# Reshaping a nanobody against a pectinesterase inhibitor domain protein

The target is a pectinesterase inhibitor domain-containing protein from Lamiales.

Target sequence: MAPNKFNYFYLTTLLLLLLVGQAQIPRAEARFAGVNPFCRTANYRRICTRMVNGASTQSDASVNAMRSALGLARRVRALVPLLRPAVVGLSPATQESILATCAEDFDGIADDLAVSIEALAANDIGTARSHLSGALRSDCKDAMKEFGADFPLNKFARHLSLQVDNCLAVLMQN

Starting nanobody, numbered sequentially along the chain: QVQLQESGGGLVQAGGSLRLSCAASGSISDSDVVGWYRQAPGKQREFVAISLGNLANYAGSVKGRFTISRDNAKNTVYLQMNSLEPEDTAVYYCNVFKDGELYWGQGTQVTVSA

The two are predicted to dock like this:
């Protein structure tokens, strides 16, 4: 009871091709182990993978990433009053100018992210990309640095910038 | 509404260490921002440390000597202060930002003698 010579050869050849293909797939995936497929071109891949929160489509990944950045932007904006003790050594007019610049910076980032989410929902990728690029602002950091002030929110603002950069990578992923 | 109470302040010699605690009346989670500010006699309040999740930032004058931490299970924020200097003498205030609201403690005195 031997299998047909033609069928046996075909089955063994097919099994060998599947085994070779599977072996190569694990090697390719090892370069991106733990990285969501929509984060492969991101500059900050581990952060990006957390931002997209397990999304399986590019649209869901983009929305999830933008919502992550928007949530952080709103929290950092609410912390702007904590900057006043860092600038009290400057003139009252300069203090108010810095605080206003910082409030406007993070408000602008949050507004751009919110518009990007709405644009994506309307399938307007160009508007979404344009507003994400606008959200790469650092006006608050630059104002604090210009006047030599310690920036209490520096690591949060830096992390927000990283998240916005990741949003662009996810949105533009082919 | 969150009420904050600092403790662990006191008198210490230069080069010494203190650990400040800040007990919160409500729950604290990793999404809440916690921080420490200080006010020296005759000076305005200044930034010391702030934390959100695993991110922390410090004033240049305390970086490397002070460490902010928290225990969310105990609703407590800490400030470990090492290599204390007389210029660290101040009232230390903790703060928490939770659910869109910023809460401050009443402060604890730290005095570093030469």
């Amino acid at each position: 009871m031997a299998p047909n010579k033609f069928n046996y050869f075909y089955l063994t050849t097919l099994l060998l091709l599947l085994l070779v293909g599977q072996a190569q797939i694990p090697r390719a995936e090892a370069r991106f182990a733990g990285v969501n497929p929509f984060c492969r071109t991101a500059n900050y891949r581990r952060i990006c993978t957390r931002m997209v929160n397990g999304a399986s489509t590019q649209s869901d990944a983009s929305v999830n990433a933008m919502r992550s950045a928007l949530g952080l932007a709103r929290r950092v904006r609410a912390l702007v009053p904590l900057l006043r003790p860092a600038v009290v050594g400057l003139s009252p007019a300069t203090q108010e100018s810095i605080l206003a610049t910082c409030a406007e910076d993070f408000d602008g980032i949050a507004d751009d992210l919110a518009v990007s989410i709405e644009a994506l929902a309307a399938n307007d990728i160009g508007t979404a990309r344009s507003h994400l690029s606008g959200a790469l602002r650092s006006d608050c950091k630059d104002a604090m640095k210009e006047f030599g002030a310690d920036f209490p929110l520096n690591k949060f603002a830096r992390h927000l910038s990283l998240q916005v950069d990741n949003c662009l990578a996810v949105l533009m992923q082919n | 509404q969150v009420q904050l109470q600092e403790s662990g302040g006191g008198l210490v010699q230069a080069g010494g260490s203190l650990r400040l605690s800040c007990a919160a009346s409500g729950s604290i989670s990793d999404s809440d921002v916690v921080g420490w500010y200080r006010q020296a006699p005759g000076k305005q309040r200044e930034f010391v440390a702030i934390s959100l999740g695993n991110l922390a930032n410090y004033a240049g004058s305390v970086k490397g000597r002070f460490t902010i931490s928290r225990d969310n299970a105990k609703n407590t924020v800490y400030l470990q202060m090492n290599s204390l200097e007389p210029e660290d003498t101040a009232v230390y205030y903790c703060n928490v930002f939770k659910d869109g609201e910023l809460y401050w403690g009443q402060g604890t005195q730290v005095t570093v003698s030469a």

Every structure and binding effect described here is computed, not measured.

## CDR1 and CDR2 around the target's F156

Q: What does S31R+V33I do to the starting binder?

A: Predicted binding is essentially unchanged. The larger I33 keeps contact with target L79 and reaches F156, while position 31 loses its backbone hydrogen bond to target R75. These effects may cancel. The starting sequence remains the working design.

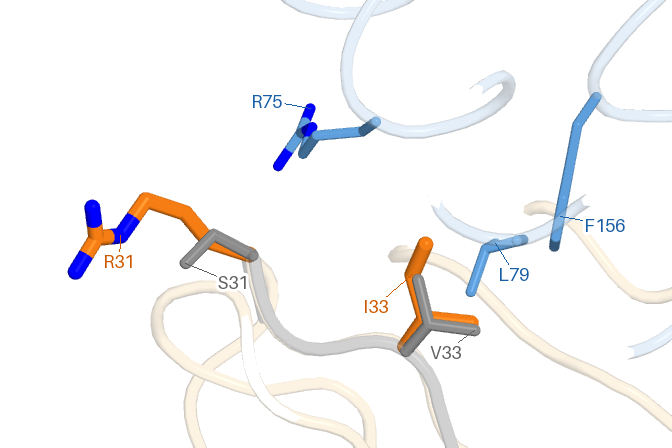
S31R+V33I beside R75, L79 and F156, with old side chains gray, new ones orange and target residues blue. Here and below, any dashes link polar atoms that lie close in one sampled model; the text goes by what most predictions agree on, which may be fewer bonds.

Q: How does N57V+A59R fare?

A: It is predicted to impair binding severely, leaving no reliable pose. Binder N57 hydrogen-bonds to the backbone of target F151 and P152, which valine's side chain cannot do. Position 59 only grazes target D150, and arginine there brings no evident rescue.

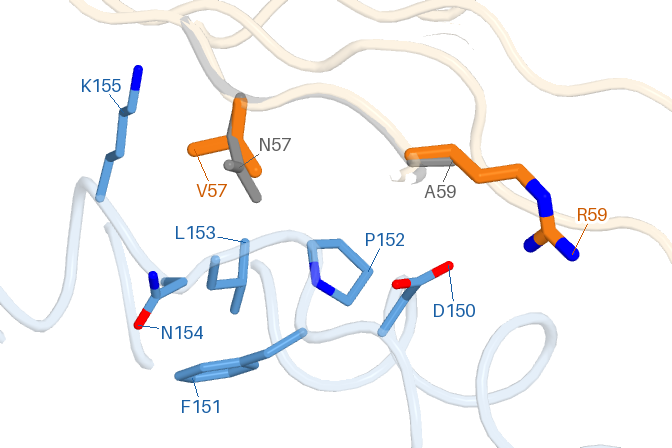
N57V+A59R, laid onto the earlier pose, near target D150, P152 and K155.

Q: What about I50Y+A56V?

A: This step is predicted to destabilize the complex. Binder I50 rests against target F156, and A56 just brushes K155. Tyrosine may be too bulky here, but the variant's placement is too uncertain to tell.

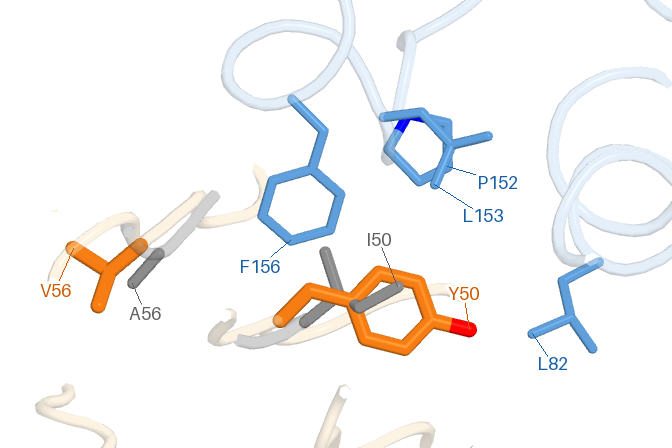
I50Y+A56V near target L82, P152 and F156.

Q: What follows from L52F+L55K?

A: The pair is predicted to impair binding, and the pose becomes uncertain. Both original leucines lie against target F156, with L55 also meeting H159. Lysine puts a charge on that greasy patch, near target K155, which could be unfavorable.

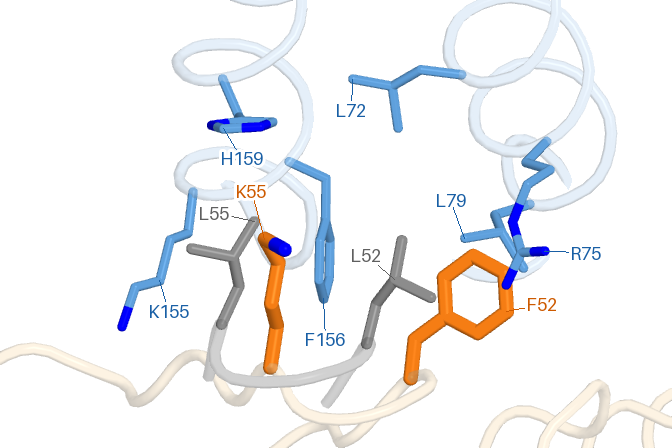
L52F+L55K near target K155, F156 and H159.

## CDR3 and CDR2 along the target's helices

Q: What is the effect of S31Y+L55V+L102G?

A: Together they are predicted to destabilize the complex greatly, with no dependable pose. Valine shortens the binder side chain covering target F156 and H159, and glycine removes the one on L82. Lost packing is a plausible cause, though tyrosine might also disturb position 31's bond to target R75.

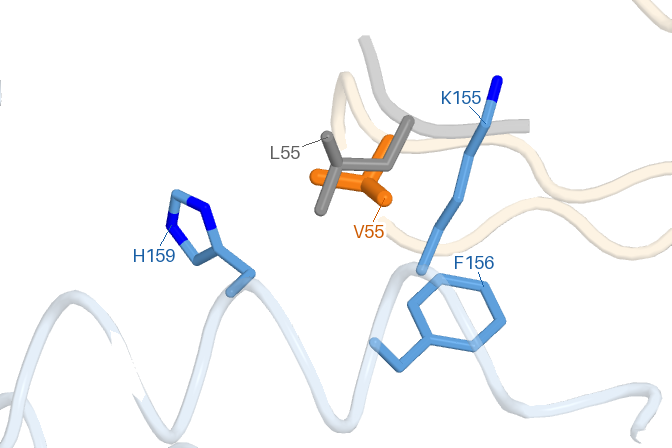
L55V beside target K155, F156 and H159.

Q: Where does S51V+F97L lead?

A: It is predicted to improve binding substantially and becomes the working design. The flexible L97 keeps phenylalanine's contacts with target A78 and L79 and adds R75, while binder V33 now reaches F156. Position 51 hardly touches target F156 either way, so any contribution may be indirect. Neither mutation is tested alone.

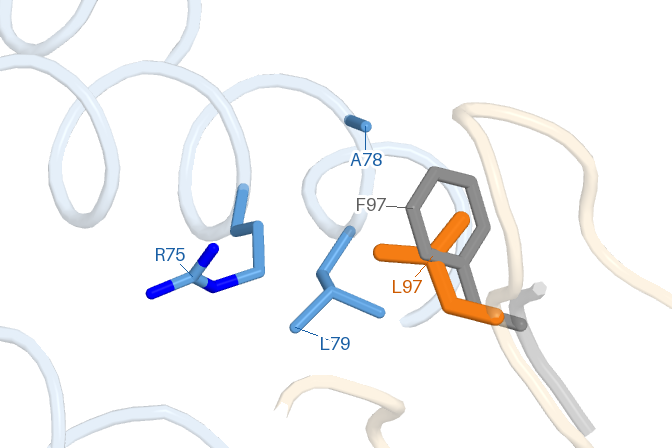
F97L beside target R75, A78 and L79.

Q: How does L52P+L55F+L97M compare?

A: The trio is predicted to impair binding heavily. It replaces three binder leucines, two on target F156 and one on R75, A78 and L79. Proline could distort CDR2, but without a trustworthy pose the cause stays open.

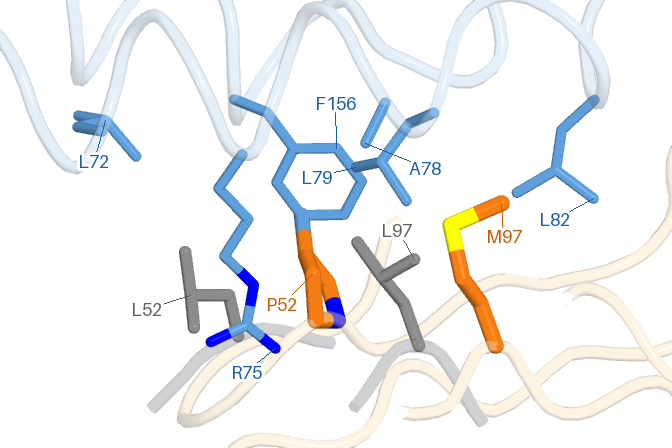
L52P and L97M near target R75, L79 and F156.

Q: What happens with L52S+L97F?

A: This step is predicted to destabilize the complex. Binder S52 hydrogen-bonds to target R75 and still touches F156, but F97 loses R75. Binder V33 also leaves F156, and Y37 and W104 stop packing against L82, although W104 picks up P85. The new bond may not offset the thinner packing.

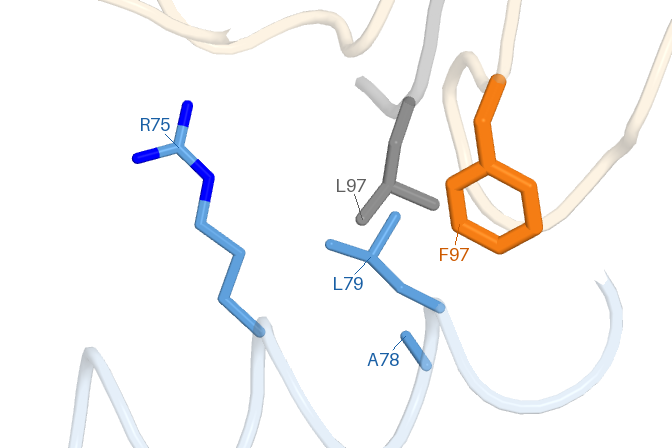
L97F beside target R75, A78 and L79.

## Contacts on both sides of the interface

Q: What comes of S31N+N57L+A59P?

A: It is predicted to impair binding sharply, and no convincing pose emerges. Binder positions 31 and 59 have only marginal contacts, so a likely cost is N57's hydrogen bonding to the target backbone, which leucine cannot supply. Proline may also strain the binder.

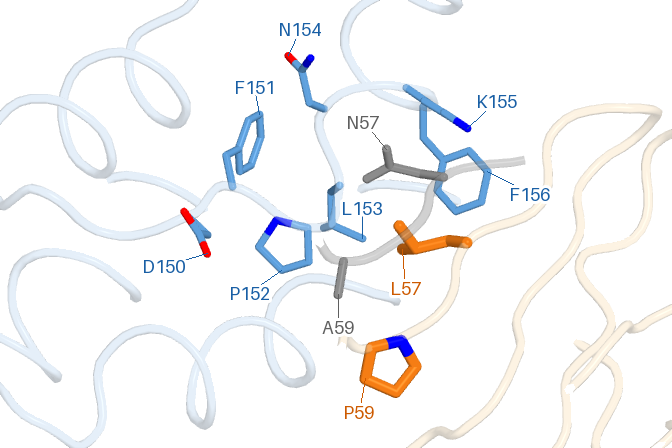
N57L+A59P near target D150, P152 and K155.

Q: And V33A+L52S+L55I?

A: These mutations are predicted to stabilize the complex and are carried forward. Binder I55 adds target K155 to its contacts with F156 and H159, and S52 bonds to R75 while staying on F156. The smaller A33 largely withdraws, as binder I50 gains target L82 and L97 gains P81.

Some contacts go, including binder Y37's packing on L82, Q44's on V88 and A56's backbone bond to K155. Binder K63 also approaches the like-charged K155. Since L52S appears in a predicted loss too, its value may depend on its neighbors.

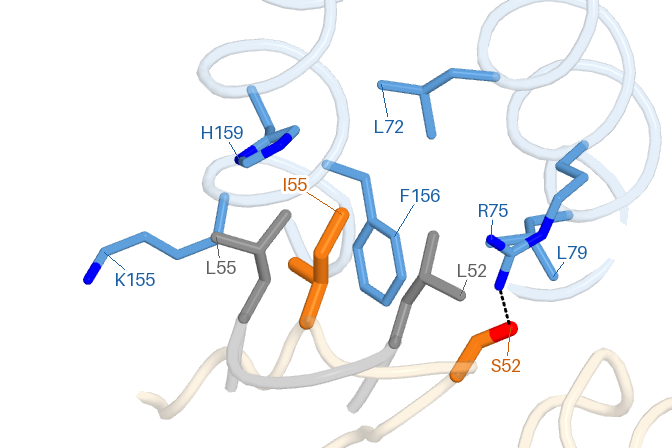
L52S and L55I near target R75, K155, F156 and H159.

Q: What does S31G+A33N+L102I change?

A: It is predicted to destabilize the complex markedly. Binder G31 loses a faint contact with target R75, and I102 shifts from P85 to P81 and L82. Binder I50 and L97 give up L82 and P81 respectively, while Q44 regains V88. Polar N33 sits against hydrophobic target L79, possibly a poor match.

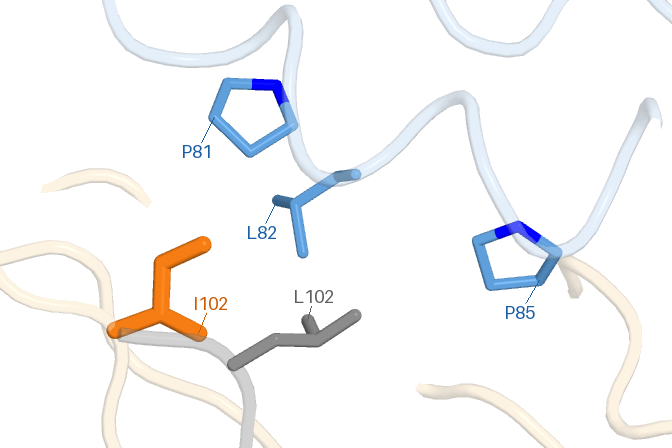
L102I beside target P81, L82 and P85.

Q: What is the result of I50L+L97F?

A: The step is predicted to improve binding and gives the next working design. Binder L50 spans target L82, P152 and F156, where isoleucine met only L82. F97 keeps leucine's partners, target L79, P81 and L82. Binder Y37 moves its hydrogen bond from the backbone of L82 to that of A86, and F47 gains D150. Broader packing may explain the gain, with phenylalanine's fit depending on its surroundings.

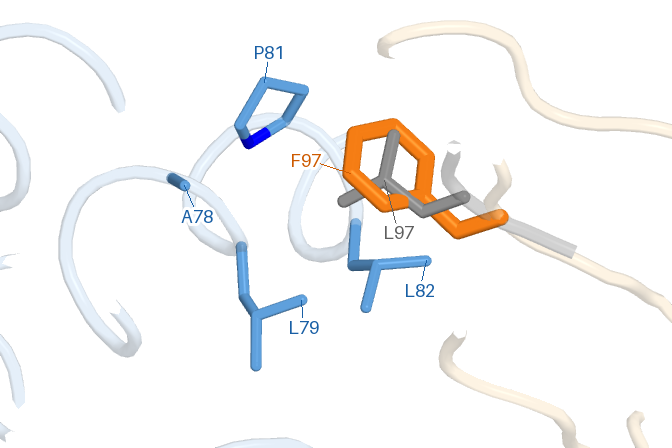
L97F beside target L79, P81 and L82.

## CDR2 and the target's 150s stretch

Q: How does the working design take S52I+N57F?

A: The swap is predicted to impair binding greatly, leaving the pose unresolved. Binder S52 has a backbone hydrogen bond with target R75, and N57 bonds to F151 and P152. Larger nonpolar side chains could disrupt both sites.

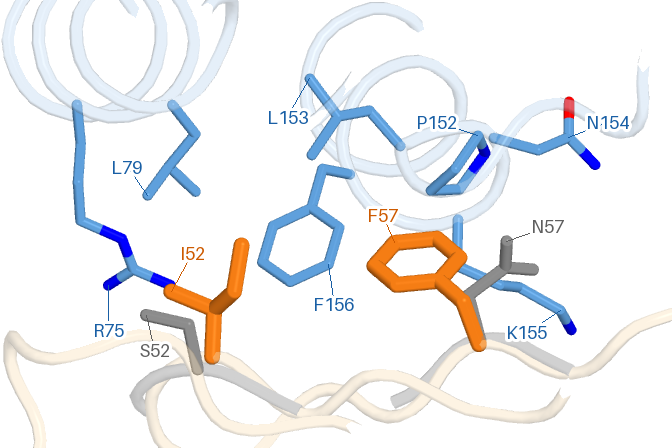
S52I+N57F, laid onto the earlier pose, near target R75, P152 and F156.

Q: What does I55S+N57I bring?

A: This pair is predicted to destabilize the complex severely, again without a credible pose. Serine offers little to cover target K155, F156 and H159, and isoleucine cannot replace asparagine's hydrogen bonds. Either loss could matter.

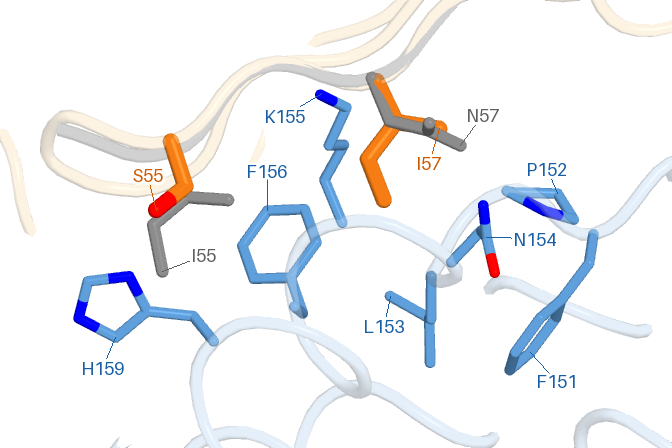
I55S+N57I, laid onto the earlier pose, near target P152, K155 and F156.

Q: How about L50I+A56E?

A: Predicted binding stays about level, and the working design is kept. Binder I50 only skims the target residues that leucine presses against, and E56, like alanine, merely grazes target K155. The contacts don't explain why looser packing carries no clear cost.

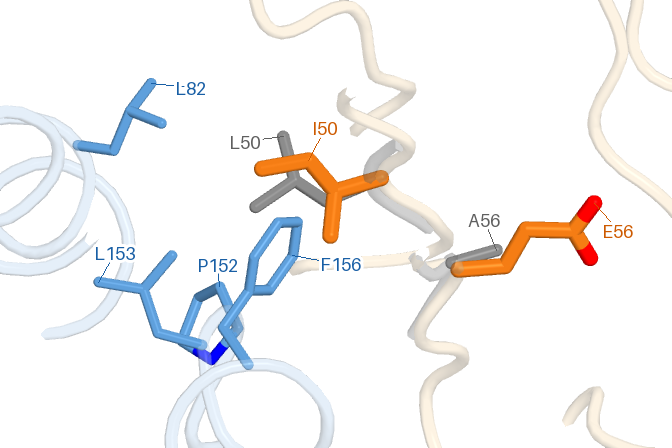
L50I+A56E near target L82, P152 and F156.

Q: What does V51S+S52Y do?

A: It is predicted to impair binding. Binder Y52 lies against target L79 and F156 but loses the bond to R75. S51 has no lasting target contact, and binder N57 stops packing on P152. The lost bond or a subtle CDR2 shift could be responsible.

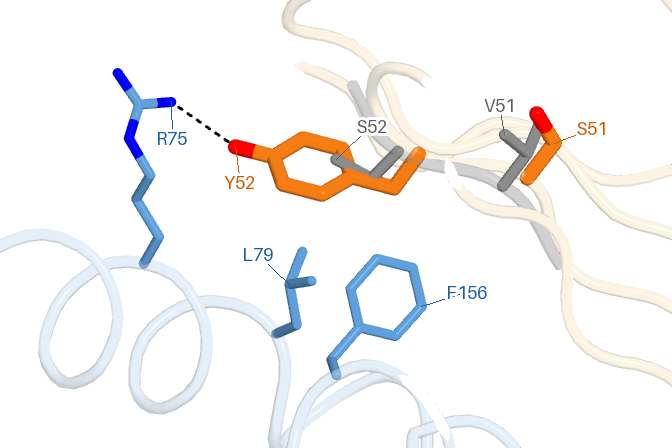
V51S+S52Y near target R75, L79 and F156.

## What the target wants

The best design overall comes from the I50L+L97F step. It carries V33A+I50L+S51V+L52S+L55I, with position 97 back at phenylalanine. Its pose is modelled with confidence, and it is predicted to bind far better than the start.

Final sequence: QVQLQESGGGLVQAGGSLRLSCAASGSISDSDAVGWYRQAPGKQREFVALVSGNIANYAGSVKGRFTISRDNAKNTVYLQMNSLEPEDTAVYYCNVFKDGELYWGQGTQVTVSA

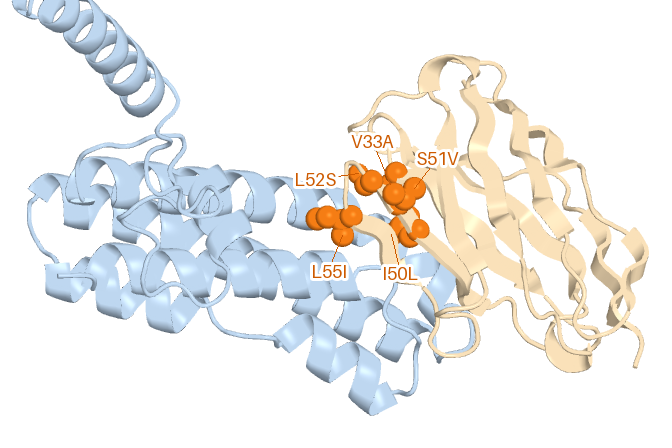
The final complex, with the target pale blue, the binder pale orange and side chains that differ from the start as orange spheres.

The predictions favor aliphatic binder side chains around target F156: leucine or isoleucine at 50 and 55, with valine alongside at 51. Serine at 52 suits the final setting, where that position bonds to target R75. They also favor asparagine at 57, bonding to the backbone of target F151 and P152. Every step that replaces it brings a large predicted loss, though always with other mutations.

Along target L79, P81, L82 and P85, the predictions favor hydrophobic cover from binder F97, L102 and W104, with leucine also workable at 97. Framework Y37 bonds to the backbone of target A86, and F47 covers D150 and P152.

They disfavor combinations that make binder position 57 nonpolar, put a shorter, charged or aromatic residue at 55, bring tyrosine to 50, or add rings or isoleucine at 52. Because mutations always come in groups here, each preference is an inference.